An arginine in a loop, just ahead of a β-strand, marks the site on this BON domain-containing protein from Rhizobiaceae, where it meets both chains of an antibody Fv. All structures and outcomes described here are computational predictions, and none has been tested experimentally.

Target sequence: MLFPVLSNGVLTPDLGSTEATIACVLAYTYGLEECRIDVSVRDDHVLLSGTAPSCEAIEMAIGIAADLSPRRVVSDIEIVAPTAA

Starting Fv: VH: QVQLVQSGAEVKKPGASVKVSCKASGYISKYVEIHWVRQAPGQGLEWMGYIEFDRNLTNYHQNFKDRVTMTRDTSISTAYMELSRLRSDDTAVYYCARIDQALGRGLKMDPWGQGTTVTVSS VL: DIVMSQSPSSLSASVGDRVTITCKSSQSITLFKTGINFLAWYQQKPGKSPKLLIYWASRLQSGVPDRFSGSGSGTDFTLTISSLQPEDFATYYCQQLYDGDTFGQGTKLEIK

Predicted starting complex, target first:
Amino acid sequence: MLFPVLSNGVLTPDLGSTEATIACVLAYTYGLEECRIDVSVRDDHVLLSGTAPSCEAIEMAIGIAADLSPRRVVSDIEIVAPTAA
Amino acid sequence: QVQLVQSGAEVKKPGASVKVSCKASGYISKYVEIHWVRQAPGQGLEWMGYIEFDRNLTNYHQNFKDRVTMTRDTSISTAYMELSRLRSDDTAVYYCARIDQALGRGLKMDPWGQGTTVTVSS
Amino acid sequence: DIVMSQSPSSLSASVGDRVTITCKSSQSITLFKTGINFLAWYQQKPGKSPKLLIYWASRLQSGVPDRFSGSGSGTDFTLTISSLQPEDFATYYCQQLYDGDTFGQGTKLEIK
């Protein structure tokens, strides 16, 4: 079970908590180590942006976001070959 | 390359229903949205809604919400749009279009199906 | 519901002209944190399905000539054709994809 880090416990709107949860799960997911994905939750959207090494990694990231939020998942992720070594 | 192939033209009477299919001819990821857009003769594009293949979630435009049903069958890579209680002003070309988020390049409808002409006349 | 208003409704221009079409949304379609604009432009020729030109307001779709460009943010967006060609005779639509994915009413471009 992953626990998001709340940056403002007094103002814990669903948007901030959802962002932190998705970001945390992406950071600890095996297979996404070469990704650099930023998560932004606004209104009815989860935006995933940044870089990933493959389409398969992007699909995995989208799936995680979709599992953790009913919002529409939107991706702006560029495929970039992983750094050697 | 993915193509979207739609079912053939339909002629219906007022009060009937029509169900249009949209089949993908290539690989389709489960994170695809299939949108439905119609165009009445001489008119602009009218967005009707979409269905997500993975979560089977739908989002309908308010003008169609009480008459439209969008479904999908993942085993044959096919989406369906059913419009009930047809009126003469539902006469239009109905398009399906894809948004595939796994390509990592944002929200864009590409490709589009060839369109299905639905004619509603007494 | 986000209403998209295009201007002009129609225009005529000569080959080689610079053509500008505008699209205005009834509310901002820019995602604040990232600056991403939820807007696309399409070209439709008679009897054909629409063809994607521009997404995220300014990114050119693969295979689209570079005489097409898009700009704008917030509520005001522009499609520009820098040097009009005979094959650019078509109707052009903007679409917002922020909420409810609605289209503008279209701009018919006729070549003199």
């Amino acid at each position: 079970m992953l626990f998001p880090v709340l940056s403002n416990g007094v103002l814990t709107p669903d948007l901030g908590s959802t962002e932190a949860t998705i970001a945390c799960v992406l950071a600890y997911t095996y297979g996404l180590e070469e990704c650099r994905i930023d998560v932004s939750v606004r209104d009815d959207h989860v935006l995933l942006s940044g870089t990933a090494p493959s389409c398969e990694a992007i699909e995995m990231a989208i799936g995680i976001a979709a599992d953790l939020s009913p919002r529409r998942v939107v991706s702006d992720i560029e495929i970039v070959a992983p750094t050697a070594a | 390359q993915v193509q979207l192939v739609q079912s053939g033209a339909e002629v219906k009477k007022p009060g009937a229903s029509v169900k249009v299919s949209c089949k993908a001819s290539g690989y389709i990821s489960k994170y695809v949205e299939i949108h439905w857009v119609r165009q009445a003769p001489g008119q602009g594009l009218e967005w009707m809604g979409y269905i997500e293949f993975d979560r089977n979630l739908t989002n309908y435009h308010q003008n169609f919400k009480d008459r439209v049903t969008m479904t999908r069958d993942t085993s044959i890579s096919t989406a369906y749009m059913e419009l009930s209680r047809l009126r003469s002003d539902d006469t239009a070309v109905y398009y399906c279009a894809r948004i595939d988020q796994a390509l990592g390049r944002g929200l864009k409808m590409d490709p589009w199906g060839q369109g299905t002409t639905v004619t509603v006349s007494s | 519901d986000i209403v998209m208003s295009q201007s002009p409704s129609s225009l005529s221009a000569s080959v080689g002209d610079r053509v500008t079409i505008t699209c205005k949304s009834s509310q901002s379609i820019t995602l604040f944190k990232t600056g991403i604009n939820f807007l696309a432009w399409y070209q439709q020729k008679p009897g054909k399905s629409p063809k994607l030109l521009i997404y995220w307001a300014s990114r050119l779709q693969s295979g689209v000539p570079d005489r097409f460009s898009g700009s704008g943010s917030g509520t005001d967006f522009t499609l520009t054709i820098s040097s009009l060609q005979p094959e650019d005779f078509a109707t052009y639509y903007c679409q917002q994809l922020y909420d409810g994915d609605t289209f503008g009413q279209g701009t018919k471009l006729e070549i003199k």

Heavy- and light-chain residues carry the prefixes H: and L:, and target residues have none. Numbering runs sequentially along each chain and follows no antibody scheme. In the starting design, the arginine, R72, forms salt bridges with H:E33 and L:D101. CDR-H3 hydrogen-bonds along the strand from V73 to I77, H:Y31 rests on a helix, and CDR-L1 covers the strand surface around R42 and L47. Each mutant is made from, and compared with, the baseline, meaning the best design so far.

H:Y50→Q, in CDR-H2, is far inferior to the starting design by the score. The tyrosine lies against R72, whereas the glutamine mutant cannot be placed on the target with confidence. An aromatic ring offers arginine a broad, electron-rich face, which a flexible amide probably cannot replace.

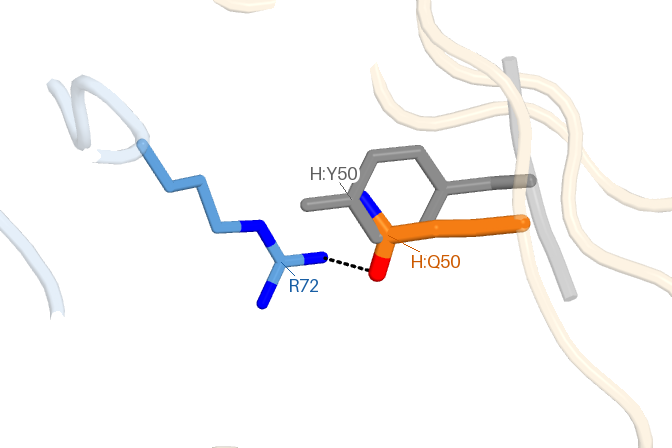
H:Y50→Q beside R72, with the old side chain in gray, the new one in orange and the target in blue. Dashes in these pictures mark polar contacts in a single prediction; the text follows the consensus of the predictions, so the two can differ.

The double mutant H:R55→L with H:Q101→I is much less likely to bind, by the model. In the baseline, H:R55 of CDR-H2 hydrogen-bonds to the backbone of A66, S69 and R71, while H:Q101 of CDR-H3 bonds to V73 and S75. Neither aliphatic side chain can form hydrogen bonds, which may explain why no reliable complex emerges, although the loss cannot be apportioned between the two mutations.

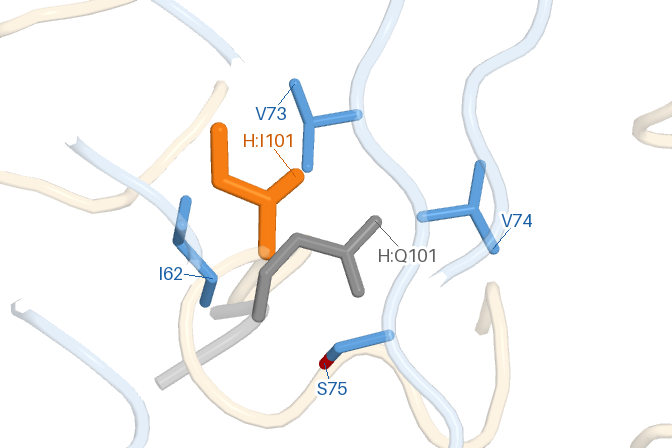
H:Q101→I, with the mutant laid onto the baseline pose, near I62, V73, V74 and S75.

Combining L:I36→V in CDR-L1 with L:L97→I in CDR-L3 leaves the score about level. The shorter valine keeps L47 but no longer reaches D76, and L:I97 only grazes R72, without the backbone hydrogen bond that leucine makes. Nearby, L:W56 shifts its packing from V74 to D76. The interface appears to absorb these adjustments, and the baseline is retained.

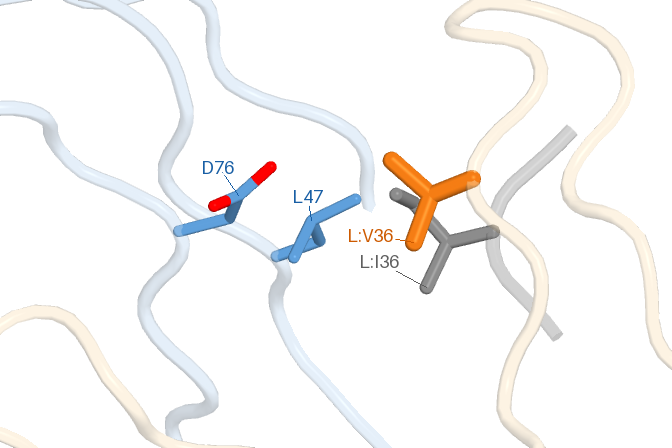
L:I36→V with target residues L47 and D76.

With H:Y31→F in CDR-H1, the Fv is about as likely to bind as the baseline, by the model. Phenylalanine covers the same helical patch of E59, I62 and G63 as tyrosine. This suggests that the ring does the work and the hydroxyl adds little. The mutation is not carried forward.

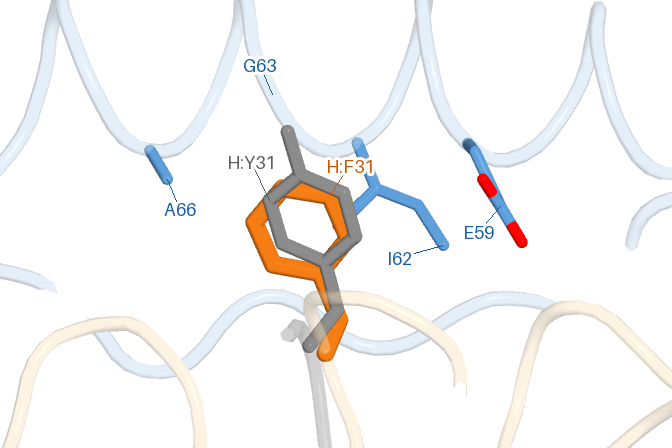
H:Y31→F against E59, I62, G63 and A66.

The single mutation H:R55→T is inferior by the score. Arginine reaches three backbone positions where the target's helix gives way to a loop, but the threonine mutant has no dependable pose. Threonine is polar, yet presumably too short to span these acceptors. Both mutants lacking this arginine fare poorly, consistent with a need for a long hydrogen-bond donor.

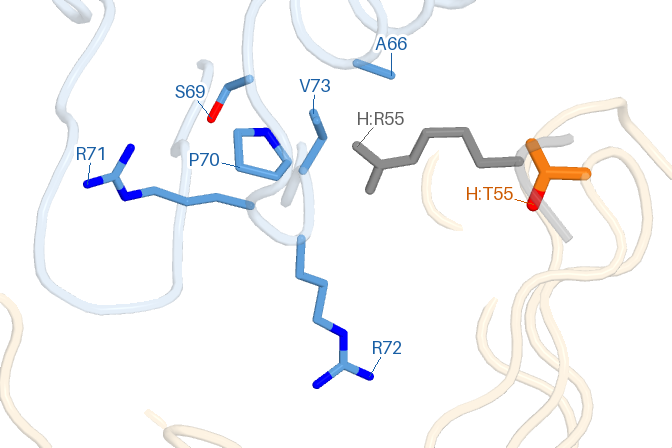
H:R55→T near A66 and the segment from S69 to V73.

On its own, L:L97→I makes the Fv far less likely to bind, by the model. The baseline leucine hydrogen-bonds to R72 through its backbone, and the mutant's placement is uncertain. Branching close to the main chain could disturb this loop, but the same mutation is tolerated alongside L:I36→V. The contacts do not explain the difference.

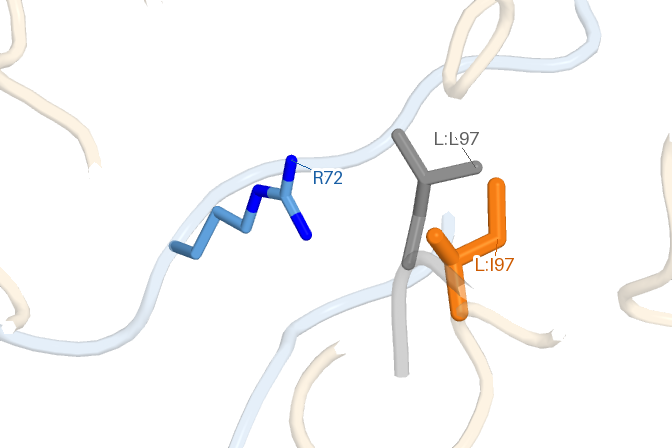
L:L97→I next to R72.

H:Y50→R together with L:L97→F is inferior to the baseline by the score. The new arginine still lies against R72, but now puts a positive charge beside it, and L:F97 makes only glancing contact in place of the backbone hydrogen bond. A new bond from H:H35 to R72 does not make up the difference. Charge repulsion is a plausible cause, though neither mutation is tested alone.

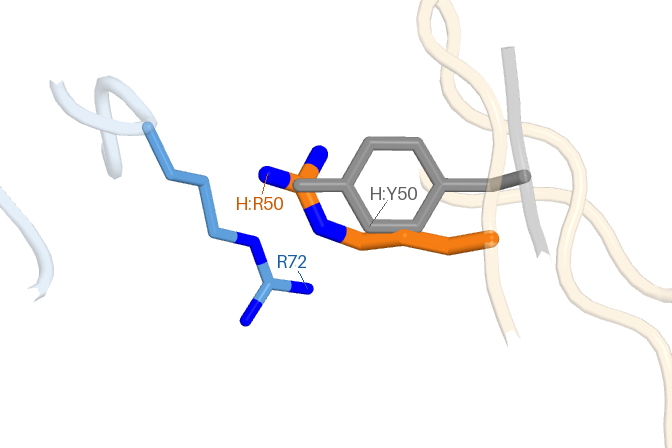
H:Y50→R next to R72.

By the model, the CDR-H3 mutant H:L107→G is less likely to bind. Leucine sits against R72 and V74, while glycine holds no consistent contact with the target. The hydrogen bonds from H:Q101 to V73 and from L:L97 to R72 also disappear. Removing the side chain may leave the loop more mobile and its neighbors less well supported.

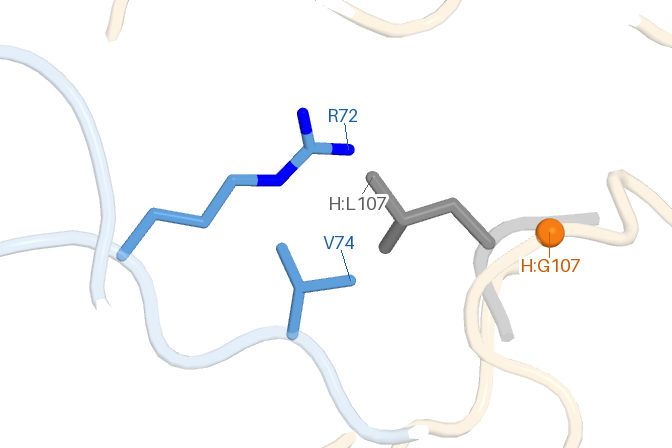
H:L107→G with R72 and V74.

L:L31→D, in CDR-L1, is far superior by the score and becomes the baseline. Leucine merely rests against R42 and L47, whereas aspartate forms a salt bridge with R42 and still touches L47. In addition, L:F32 settles against R42 and L:D99 against D44. The likely benefit is that a side chain of similar size now complements the charge of the target's arginine.

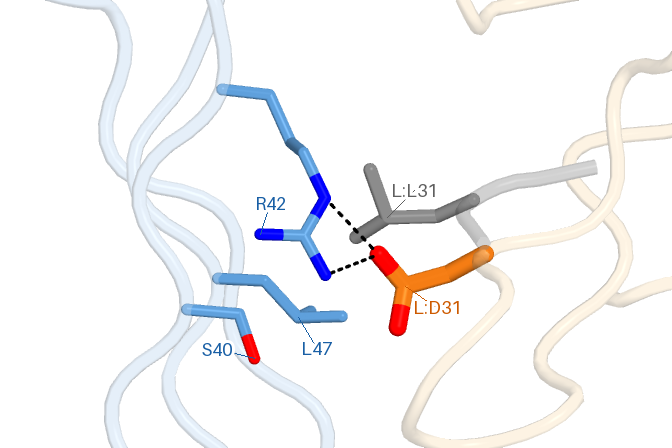
L:L31→D among S40, R42 and L47.

Pairing H:L107→F with L:K33→Q makes no appreciable difference to the score. Phenylalanine preserves the packing against R72 and V74, although the backbone bond between H:G106 and S75 is lost. In CDR-L1, the lysine's salt bridge with E19 gives way to a glutamine hydrogen bond with R42. These exchanges may be individually small or may cancel, and neither is kept.

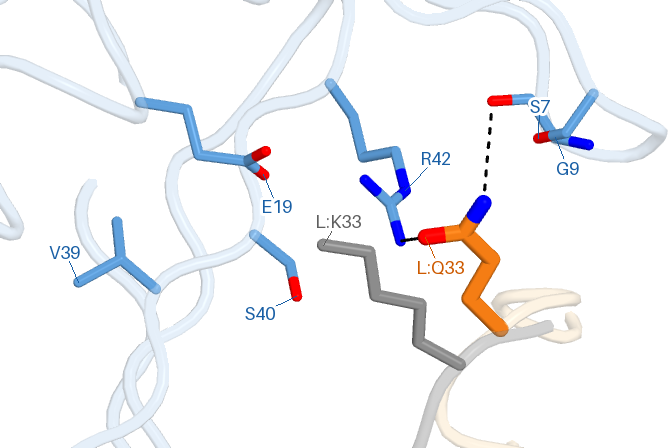
L:K33→Q with surrounding target residues, including E19, V39, S40 and R42.

The mutant H:R105→S, in CDR-H3, is more likely to bind, by the model, and is adopted as the baseline. Arginine forms a salt bridge with D76 and touches E78, while serine only brushes S75. The bridge from L:K33 to E19 is lost too, so the contacts do not account for the gain. One possibility is that a small residue better suits the stretch between H:G104 and H:G106, which pairs with the target's backbone.

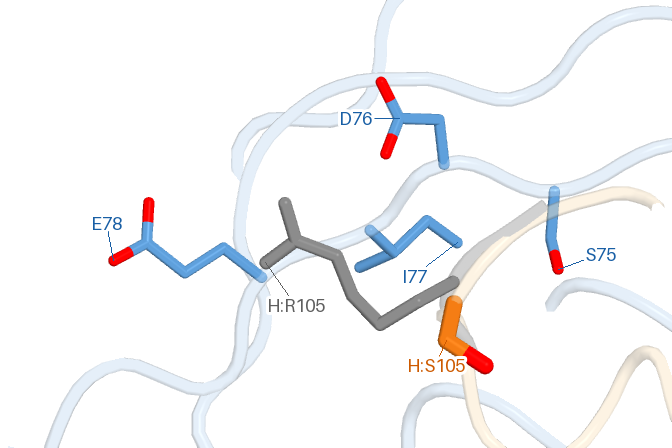
H:R105→S alongside S75, D76, I77 and E78.

At the same position, H:S105→T is on a par with the baseline by the score. Threonine, like serine, makes only marginal contact with S75, and elsewhere L:K33 gains a hydrogen bond to the backbone of V39. The extra methyl group seems to find little to do, and serine stays.

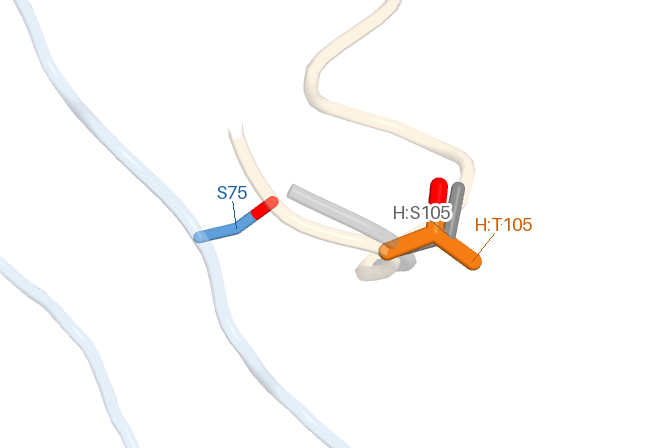
H:S105→T beside S75.

H:A102→G, also in CDR-H3, leaves the modelled likelihood of binding essentially unchanged. Alanine lies against E59, while glycine skims I58, E59 and I62. H:Y31 and L:K33 gain polar contacts as L:W56 loses its hydrogen bond to D76. The alanine methyl thus appears dispensable, but with no advantage in removing it, the baseline stands.

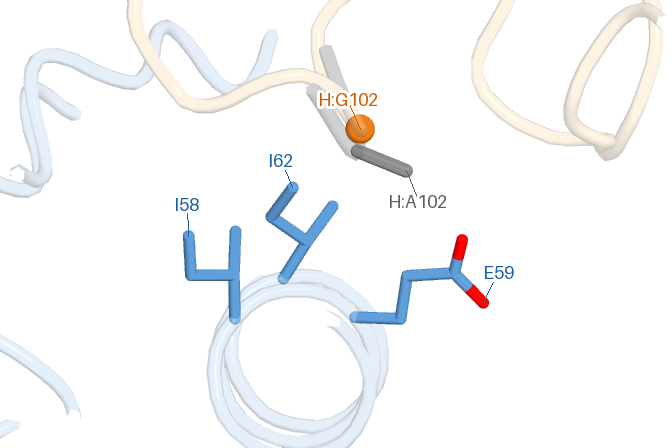
H:A102→G facing I58, E59 and I62.

H:A102→W is inferior by the score. Tryptophan keeps the contact with E59 and extends to C55, but H:Q101 next door loses a hydrogen bond to S75. Since glycine is tolerated here, the trouble is probably bulk: an indole against the helix may shift CDR-H3 on the strand. Added polar contacts in CDR-L1 do not compensate.

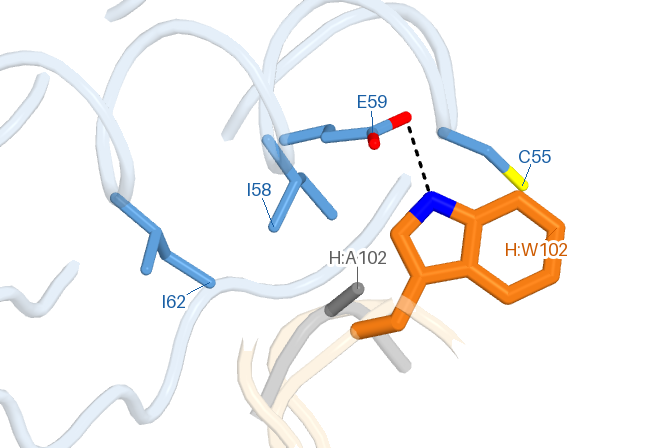
H:A102→W facing C55, I58, E59 and I62.

A mutant carrying H:A102→S and the CDR-L2 mutation L:W56→Y is neither clearly more nor less likely to bind, by the model. Serine touches E59 as alanine does, in keeping with a preference for small residues. Tryptophan contacts V74 and D76 and hydrogen-bonds to the latter; tyrosine stays against D76 and bonds to the backbone of S75 instead. Either polar aromatic seems serviceable in this setting, and the baseline is unchanged.

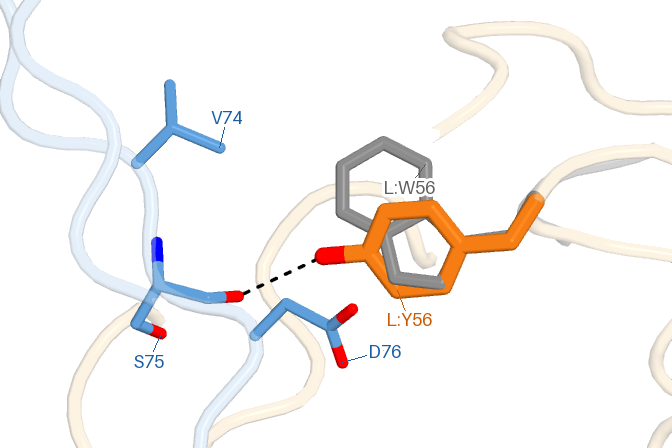
L:W56→Y over V74, S75 and D76.

H:L107→V roughly matches the baseline by the score and is not retained. Valine has no persistent contact with the target, giving up leucine's packing against R72 and V74, and the bond from L:L97 to R72 is lost. Glycine loses these same contacts and is inferior, albeit on an earlier baseline. The side chain may therefore matter more for shaping the loop than for touching the target.

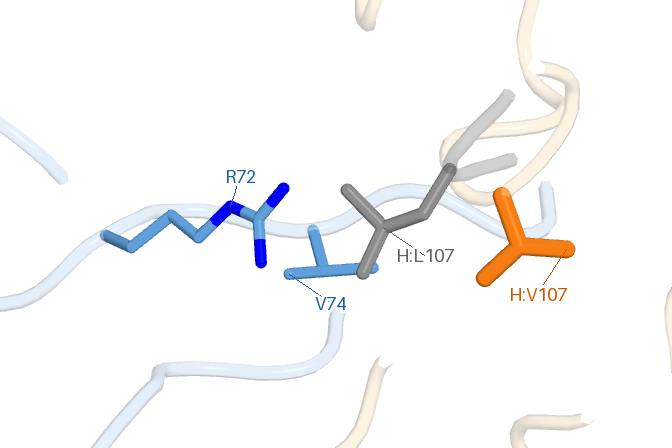
H:L107→V with R72 and V74.

Two CDR-L1 mutations, L:F32→S and L:I36→K, are together superior by the score and are carried forward. Serine hydrogen-bonds to R42 where phenylalanine only leans on it. Lysine retains isoleucine's packing against L47 and D76, reaches S49, and adds a salt bridge with D76, so its hydrocarbon stem and charged tip both seem useful. Meanwhile, L:D31 trades its bridge with R42 for hydrogen bonds to S40 and H45, and H:L107 comes away from R72 and V74. The gain cannot be assigned to either mutation separately.

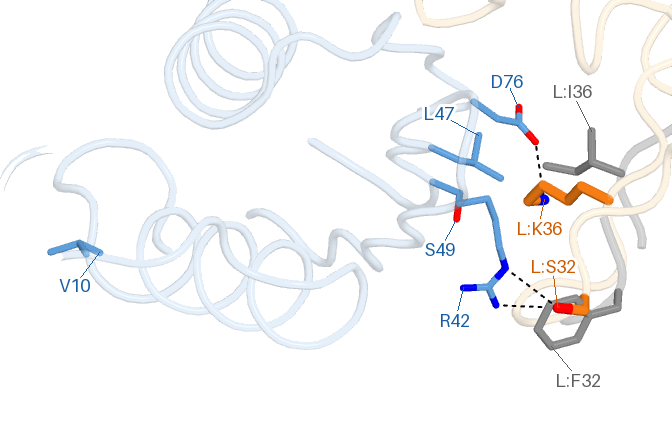
L:I36→K and L:F32→S with V10, R42, L47, S49 and D76.

The best design of the series carries H:R105→S, L:L31→D, L:F32→S and L:I36→K. It is far superior to the starting Fv by the score, and its interface is predicted with confidence.

Final Fv: VH: QVQLVQSGAEVKKPGASVKVSCKASGYISKYVEIHWVRQAPGQGLEWMGYIEFDRNLTNYHQNFKDRVTMTRDTSISTAYMELSRLRSDDTAVYYCARIDQALGSGLKMDPWGQGTTVTVSS VL: DIVMSQSPSSLSASVGDRVTITCKSSQSITDSKTGKNFLAWYQQKPGKSPKLLIYWASRLQSGVPDRFSGSGSGTDFTLTISSLQPEDFATYYCQQLYDGDTFGQGTKLEIK

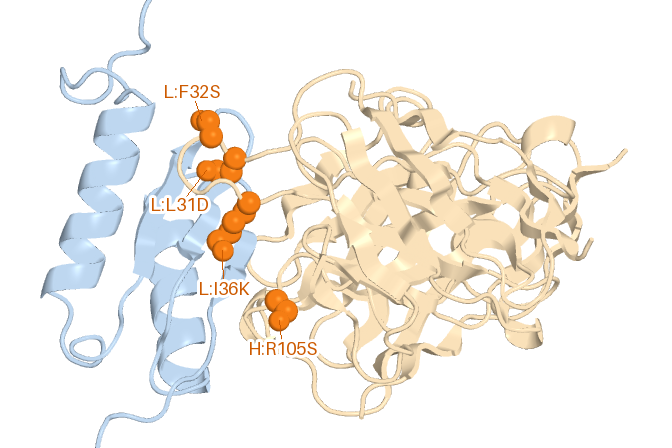
The whole final complex, with the target in pale blue, the Fv in pale orange and side chains that differ from the start as orange spheres.

The predictions favor a binder that surrounds R72 and follows the adjoining strand. Around R72, this means an aromatic ring at H:50, with carboxylates at H:33 and L:101, although those two acids are never varied. Leucine is the safest choice at L:97, and arginine at H:55 supplies a long donor for the target's loop backbone. Along the strand, H:Q101, H:G104 and H:G106 provide hydrogen bonds to S75 and I77, accompanied by small residues at H:102 and H:105 and a hydrophobic side chain at H:107. The helix accepts either tyrosine or phenylalanine at H:31.

On the light-chain side, the predictions favor polar groups around a packed center. Aspartate at L:31, facing S40, R42 and H45, gives the largest predicted gain. Serine at L:32 and lysine at L:36 are favored as a pair, with the lysine joining L:R59 at D76, while aromatics at L:38 and L:56 cover L47 and V74. The choices to avoid are glutamine at H:50, a short side chain at H:55, a bulky one at H:102 and glycine at H:107. On the weaker evidence of double mutants, the predictions also disfavor a positive charge beside R72 and an aliphatic residue at H:101.